# Redesigning a nanobody against a HicB family protein

The starting design is a nanobody that sits across the strands and neighbouring helices of a bacterial HicB family protein.

Target: MKFTALIRQEGKLFSSLCLELDVASTGATAEEAKSNLIEAIELYLEEATEEEVTTRYQPYSLVAPLEVKVG

Starting design: QVQLVESGGGLVQAGGSLRLSCAASGFSIRFYVLYWYRQAPGKEREWVAAINMGGTRTEYADSVKGRFTISRDNAKNTVYLQMNSLKPEDTAVYYCYVLSIDGYWGQGTQVTVSA

Structure prediction before any mutation:
């Protein structure tokens, strides 16, 4: 399955958030935060019931680049 | 309804200790990263500490490292902040925060450290 990660730097820590499942993790680097998020998603899917996943899953999440004019 | 309620704040003398609690309801904290932030009067809210899902990794702002300890108890659906060696500059409202798409803040608990 494919998911979307939003990764942000928060001081010395990187946060990662799965937009489709609202599952999060952290890491000392962006790559670590991504790897830790993969593990968190796998744990969530292993332990969550089908009803919990269906309620929580948002399959139409998108991240897109924008180009705007700035005066 | 997701709710976070902080408690354990109060007035304490410099060098003292306090333990803050943040009880969550309406969801399980098991699959979330938990944060503590604080906001002193006239200042922006600042990050203090973070703890991962498993409780195996914690991070701290430099100003509190070695004095504060974040922990979690998933069975009680609660996150804690143990604050030792308190200083007047630690005076602030302390907030817990859940890292989520919607992002949820508690209402805060006041900590006041007198000289």

Numbering is sequential along each chain, and residues belong to the nanobody unless marked as the target's. In CDR1, R30, F31 and Y32 meet target helix residues Y44, E47 and R56. V33 and CDR3 lie on the strands around target D22 and A24, while M53 in CDR2 rests on target A40.

Every structure and binding outcome here is a model's prediction, a plausible guess rather than a measurement. Each design is built on the running best and compared with it.

## L99E and S100G

What happens with an acid and a glycine in CDR3? The design is less likely to bind, by the model, and is dropped. L99 lay against target A24 and S100 hydrogen-bonded to target D22. The new complex is too uncertain to show what replaces them.

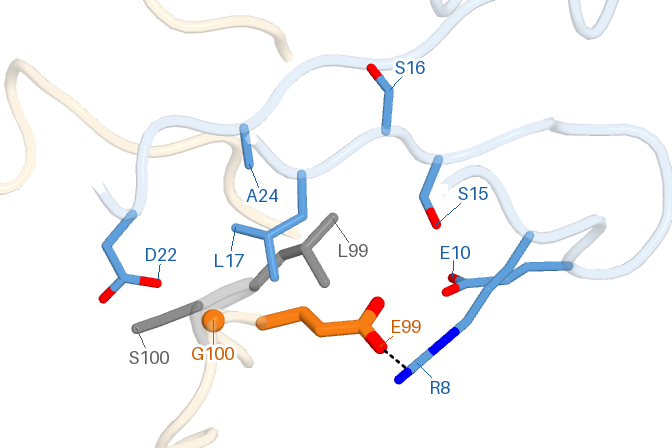
L99E and S100G near target D22 and A24, with old side chains gray, new ones orange and target residues blue. Only one of the repeated predictions is pictured each time, with dashes for its possible hydrogen bonds; the description keeps to bonds found in a majority of the models.

## Y35L and N52D

How do leucine in CDR1 and aspartate in CDR2 fare? The model finds binding far more likely, making this the running best. Y35 grazed target E10, L13, S15 and T26, whereas L35 only brushes target L13. Position 52 has no lasting contact before or after. Less crowding may help, but the contacts do not explain the gain.

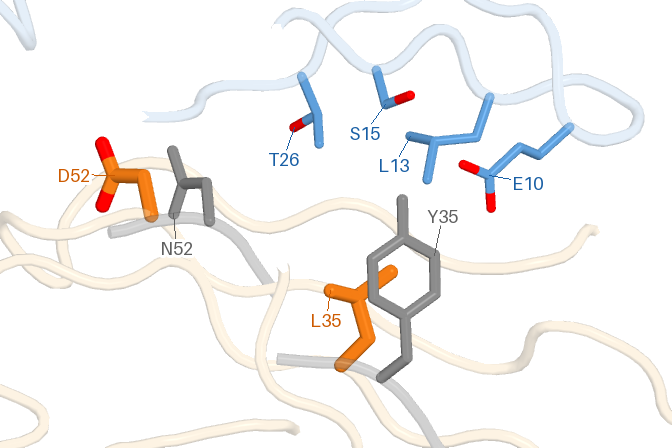
Y35L and N52D with target E10, L13, S15 and T26.

## M53S and R57Q

Can CDR2 take two smaller, polar residues? Predicted binding becomes much less likely, so both are discarded. Serine loses methionine's packing on target L43. Glutamine keeps the hydrogen bond to target N36 but, being neutral, loses the salt bridge to target E39. Either loss could matter.

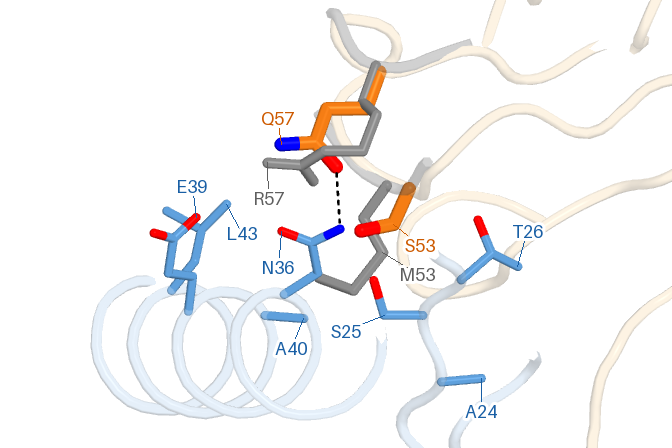
M53S and R57Q with target N36, E39, A40 and L43.

## R30N and S100M

What about asparagine in CDR1 and methionine in CDR3? The model rates this design less likely to bind, and the running best stands. N30 gives up the salt bridge to target E47, and M100 trades a hydrogen bond to target D22 for glancing contact.

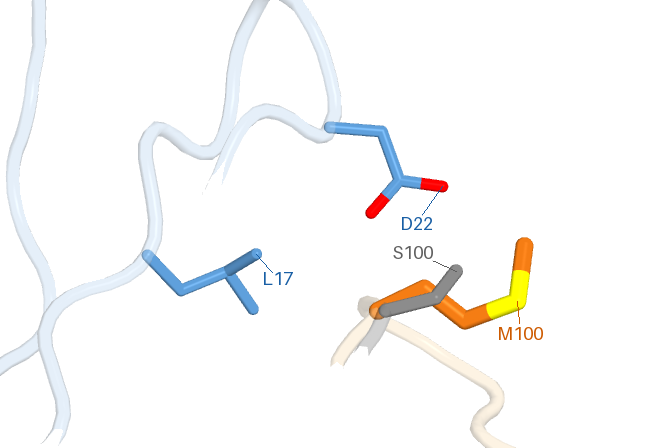
S100M with target L17 and D22.

## V33L and R57H

How does the model take leucine in CDR1 and histidine in CDR2? It judges binding more likely, and both carry forward. Longer than valine, L33 reaches beyond target A24 to S25 and T26, plausibly covering that strand better. H57 hydrogen-bonds to target N36 and E39, though the salt bridge goes. Framework W47 gains a hydrogen bond to the backbone of target E10.

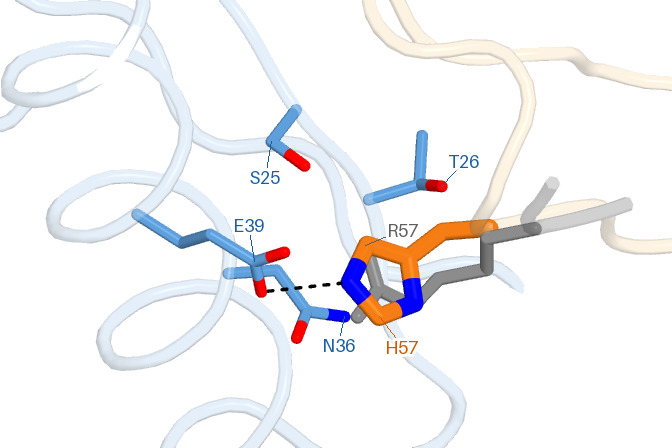
R57H with target N36 and E39.

## L33F and T56N

What follows from a ring at 33 and an amide at 56? The design is far less likely to bind, by the model, and is set aside. F33 covers the same residues as leucine, and N56 loses only a faint touch on target E39. However, framework Y37 and W47 lose contacts with target E10, suggesting that the ring shifts the nanobody.

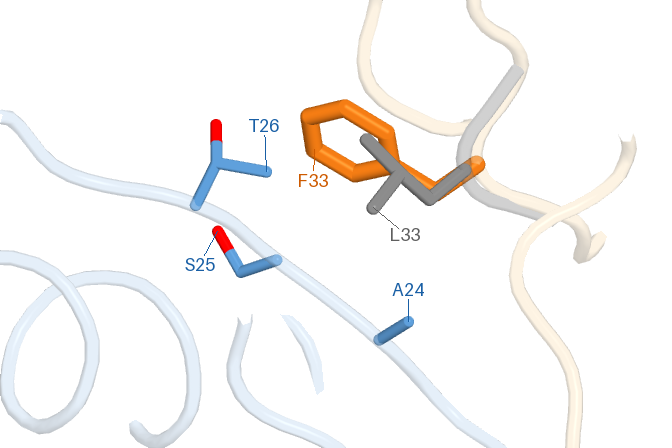
L33F with target A24, S25 and T26.

## L33Y and I101L

How does tyrosine at 33 do alongside leucine in CDR3? The predicted chance of binding drops sharply, and neither stays. Y33 adds a hydrogen bond to target T26, and L101 adds packing on target L17. Yet framework contacts with target E10 again break, which may outweigh those gains.

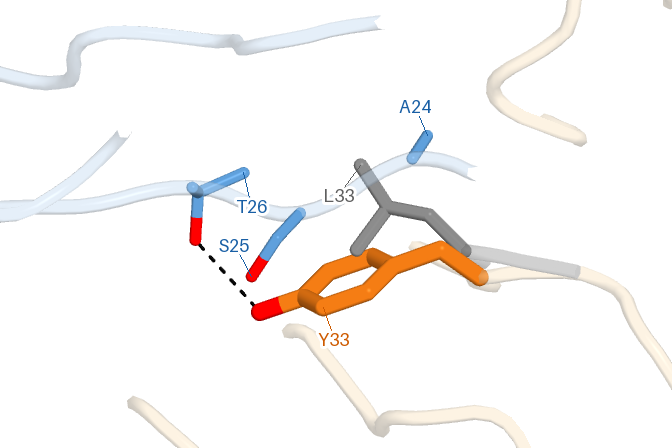
L33Y with target A24, S25 and T26.

## L35W and M53S

What if position 35 grows while 53 shrinks? Binding is far less likely in the model, leaving the running best unchanged. W35 presses on target E10 and S15, perhaps displacing Y37 and W47, which lose hydrogen bonds there. S53 merely skims target A40, where methionine also covered target L43 and Y44.

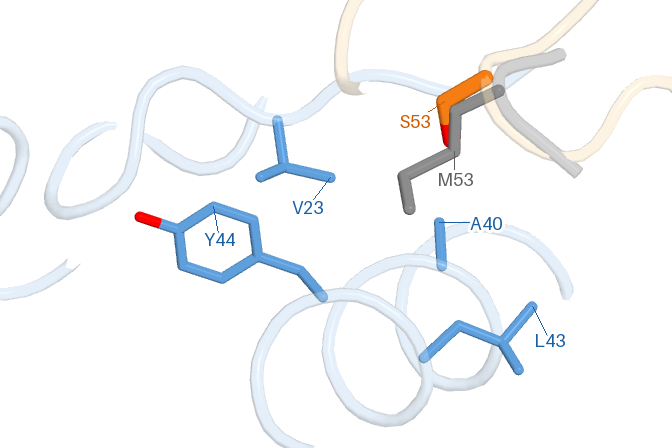
M53S with target A40, L43 and Y44.

## L33W and S100N

Where do tryptophan in CDR1 and asparagine in CDR3 lead? The model considers binding much less likely, and the pair is dropped. Leucine's strand packing and serine's bond to target D22 are at stake, but no reliable arrangement emerges to show their fate.

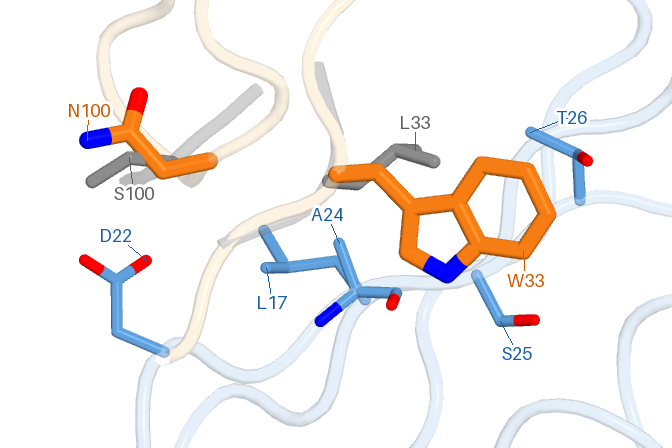
L33W and S100N with target D22, A24, S25 and T26.

## Y32E and H57R

What do an acid in CDR1 and a base in CDR2 bring? The design is about as likely to bind, by the model, so the running best stays. Binder E32 replaces tyrosine's packing on target R56 with a salt bridge, and R57 restores one to target E39. Lost framework contacts with target E10 may offset them.

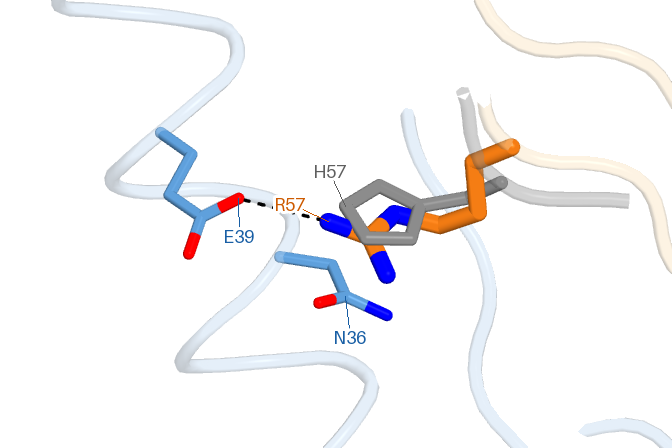
H57R with target N36 and E39.

## L33I and L35F

How interchangeable are CDR1's leucines with other hydrophobic residues? This pair makes predicted binding far less likely and is rejected. Isoleucine, branched near the backbone, misses target T26, which F35 now touches. Y37 and W47 lose contacts with target E10, hinting that shape matters as well as hydrophobicity.

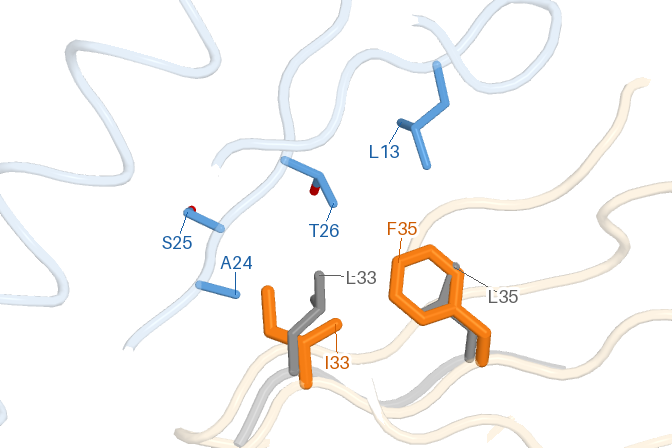
L33I and L35F with target L13, A24, S25 and T26.

## F31L and Y32W

What comes of resizing CDR1's adjacent aromatics? The modelled likelihood of binding hardly moves, and neither is kept. L31 still packs against target Y44 and A48, though no longer E47. W32 stays on target R56 and also reaches target D22.

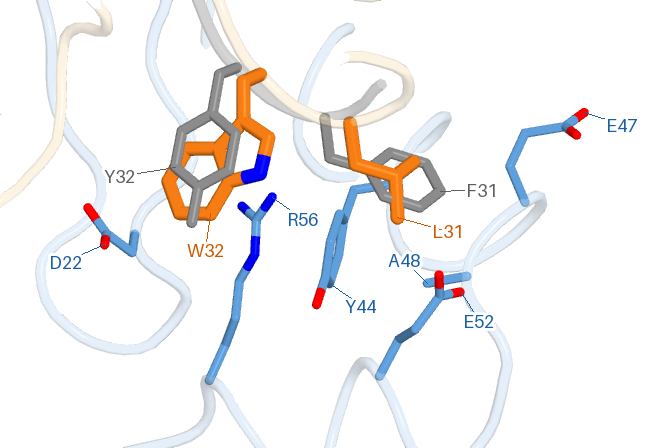
F31L and Y32W with target D22, Y44, E47, A48 and R56.

## Y32E and L99F

How does glutamate at 32 fare with phenylalanine in CDR3? The design is more likely to bind, by the model, and becomes the running best. Binder E32 again pairs with the positive target R56. Where leucine met target L17, F99 lies on target S15 and A24. Charge pairing and the ring's flat surface may both help, although S100 loses its bond to target D22.

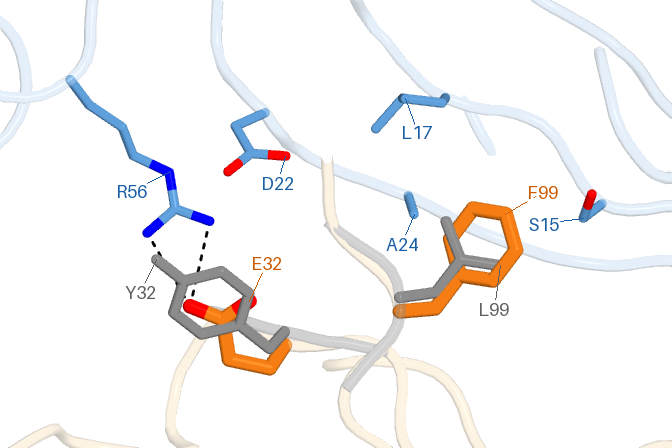
Y32E and L99F with target S15, L17, A24 and R56.

## E32R and L33Q

What if binder position 32 turns positive and 33 polar? The model makes binding far less likely, so neither survives. R32 finds a salt bridge to target D22 but sits near the like-charged target R56. Q33 hydrogen-bonds to target T26, while W47 leaves target E10. Repulsion and a polar group against the strand are both possible costs.

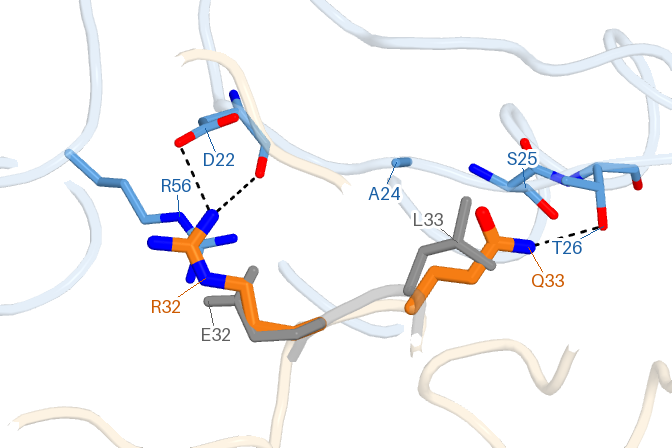
E32R and L33Q with target D22, T26 and R56.

## R30G and I101M

How do glycine in CDR1 and methionine in CDR3 compare? Binding becomes less likely in the prediction, and the running best holds. G30 loses arginine's bonds to target E47. M101 keeps the backbone hydrogen bond to target D22 but packs on target L17 and L19. Framework contacts with target E10 also slip.

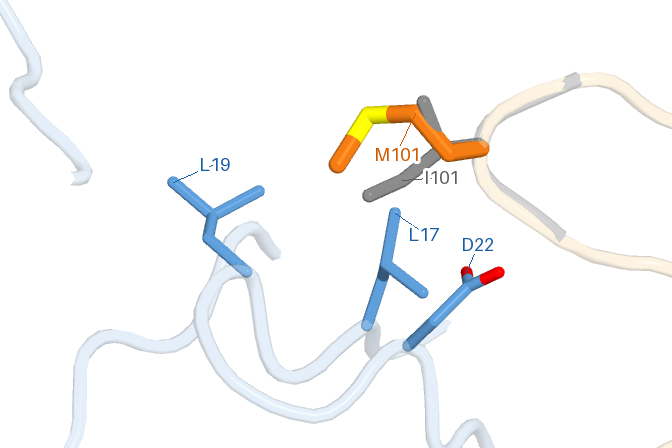
I101M with target L17, L19 and D22.

## L33M and A50P

What do methionine in CDR1 and proline in CDR2 do? They make binding more likely, by the model, and give a new running best. Flexible M33 keeps leucine's contacts with target A24, S25 and T26. Alanine only skimmed target T26, whereas proline rests on target L13 and T26, perhaps filling a gap. D52 now packs against target S25.

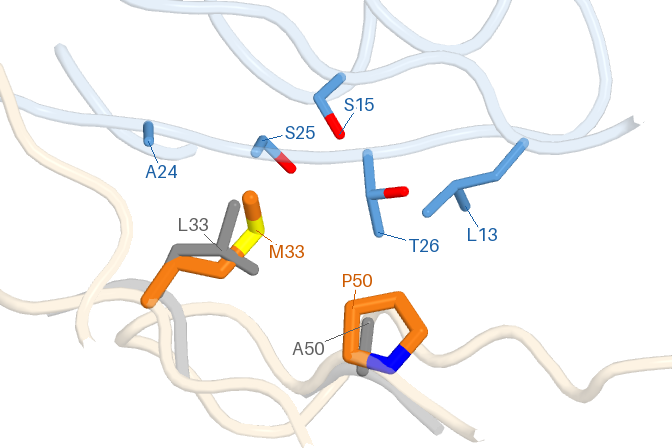
L33M and A50P with target L13, A24, S25 and T26.

## R30P and S100K

What results from proline in CDR1 and lysine in CDR3? The model sees binding as about equally likely, and the running best remains. P30 gives up arginine's bonds to target E47 and E52. K100 turns a faint contact with target D22 into a salt bridge, though close to the positive target R56. Gains and losses may cancel.

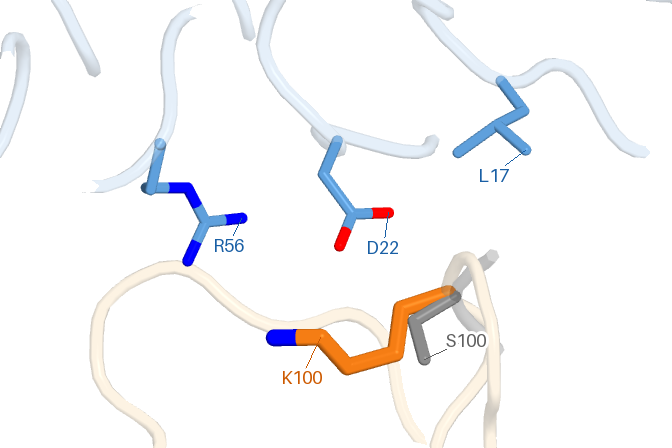
S100K with target L17, D22 and R56.

## What this target wants

The best design carries Y32E, V33M, Y35L, A50P, N52D, R57H and L99F. The model is confident in its interface and finds it far more likely to bind than the start.

Final design: QVQLVESGGGLVQAGGSLRLSCAASGFSIRFEMLLWYRQAPGKEREWVAPIDMGGTHTEYADSVKGRFTISRDNAKNTVYLQMNSLKPEDTAVYYCYVFSIDGYWGQGTQVTVSA

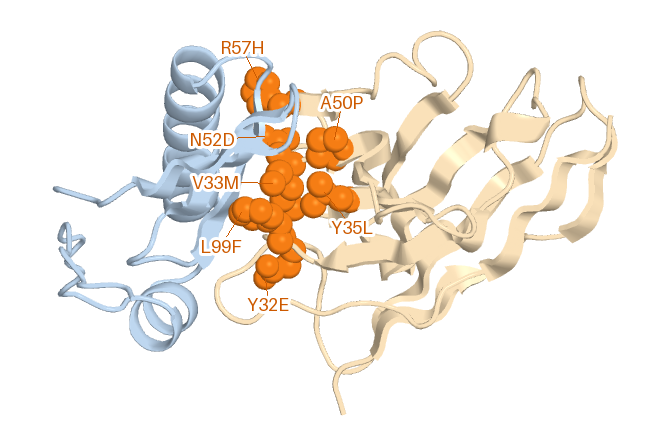
The whole final complex, with the target pale blue, the binder pale orange and side chains that differ from the start as orange spheres.

Substitutions always came in pairs, so individual preferences are inferences. Along the target's strands, the predictions favor leucine or methionine at 33, leucine at 35, proline at 50 and phenylalanine at 99. D52 hydrogen-bonds to target S25, and the backbone of I101 to target D22. Framework Y37 and W47 hold target E10, contacts that many poorer designs lose, and D62 pairs with target K12.

On the helices, the predictions favor hydrophobic side chains at 31 and 53 against target Y44, an acid at 32 facing target R56, and hydrogen bonding from 57 to target N36 and E39. R30 reaches target E47 and E52, but appears replaceable when K100 is present.

The predictions argue against aromatics at 33 or 35, isoleucine or glutamine at 33, serine at 53 and arginine at 32. A new hydrogen bond or salt bridge seems worth little if the nanobody loses its seating elsewhere.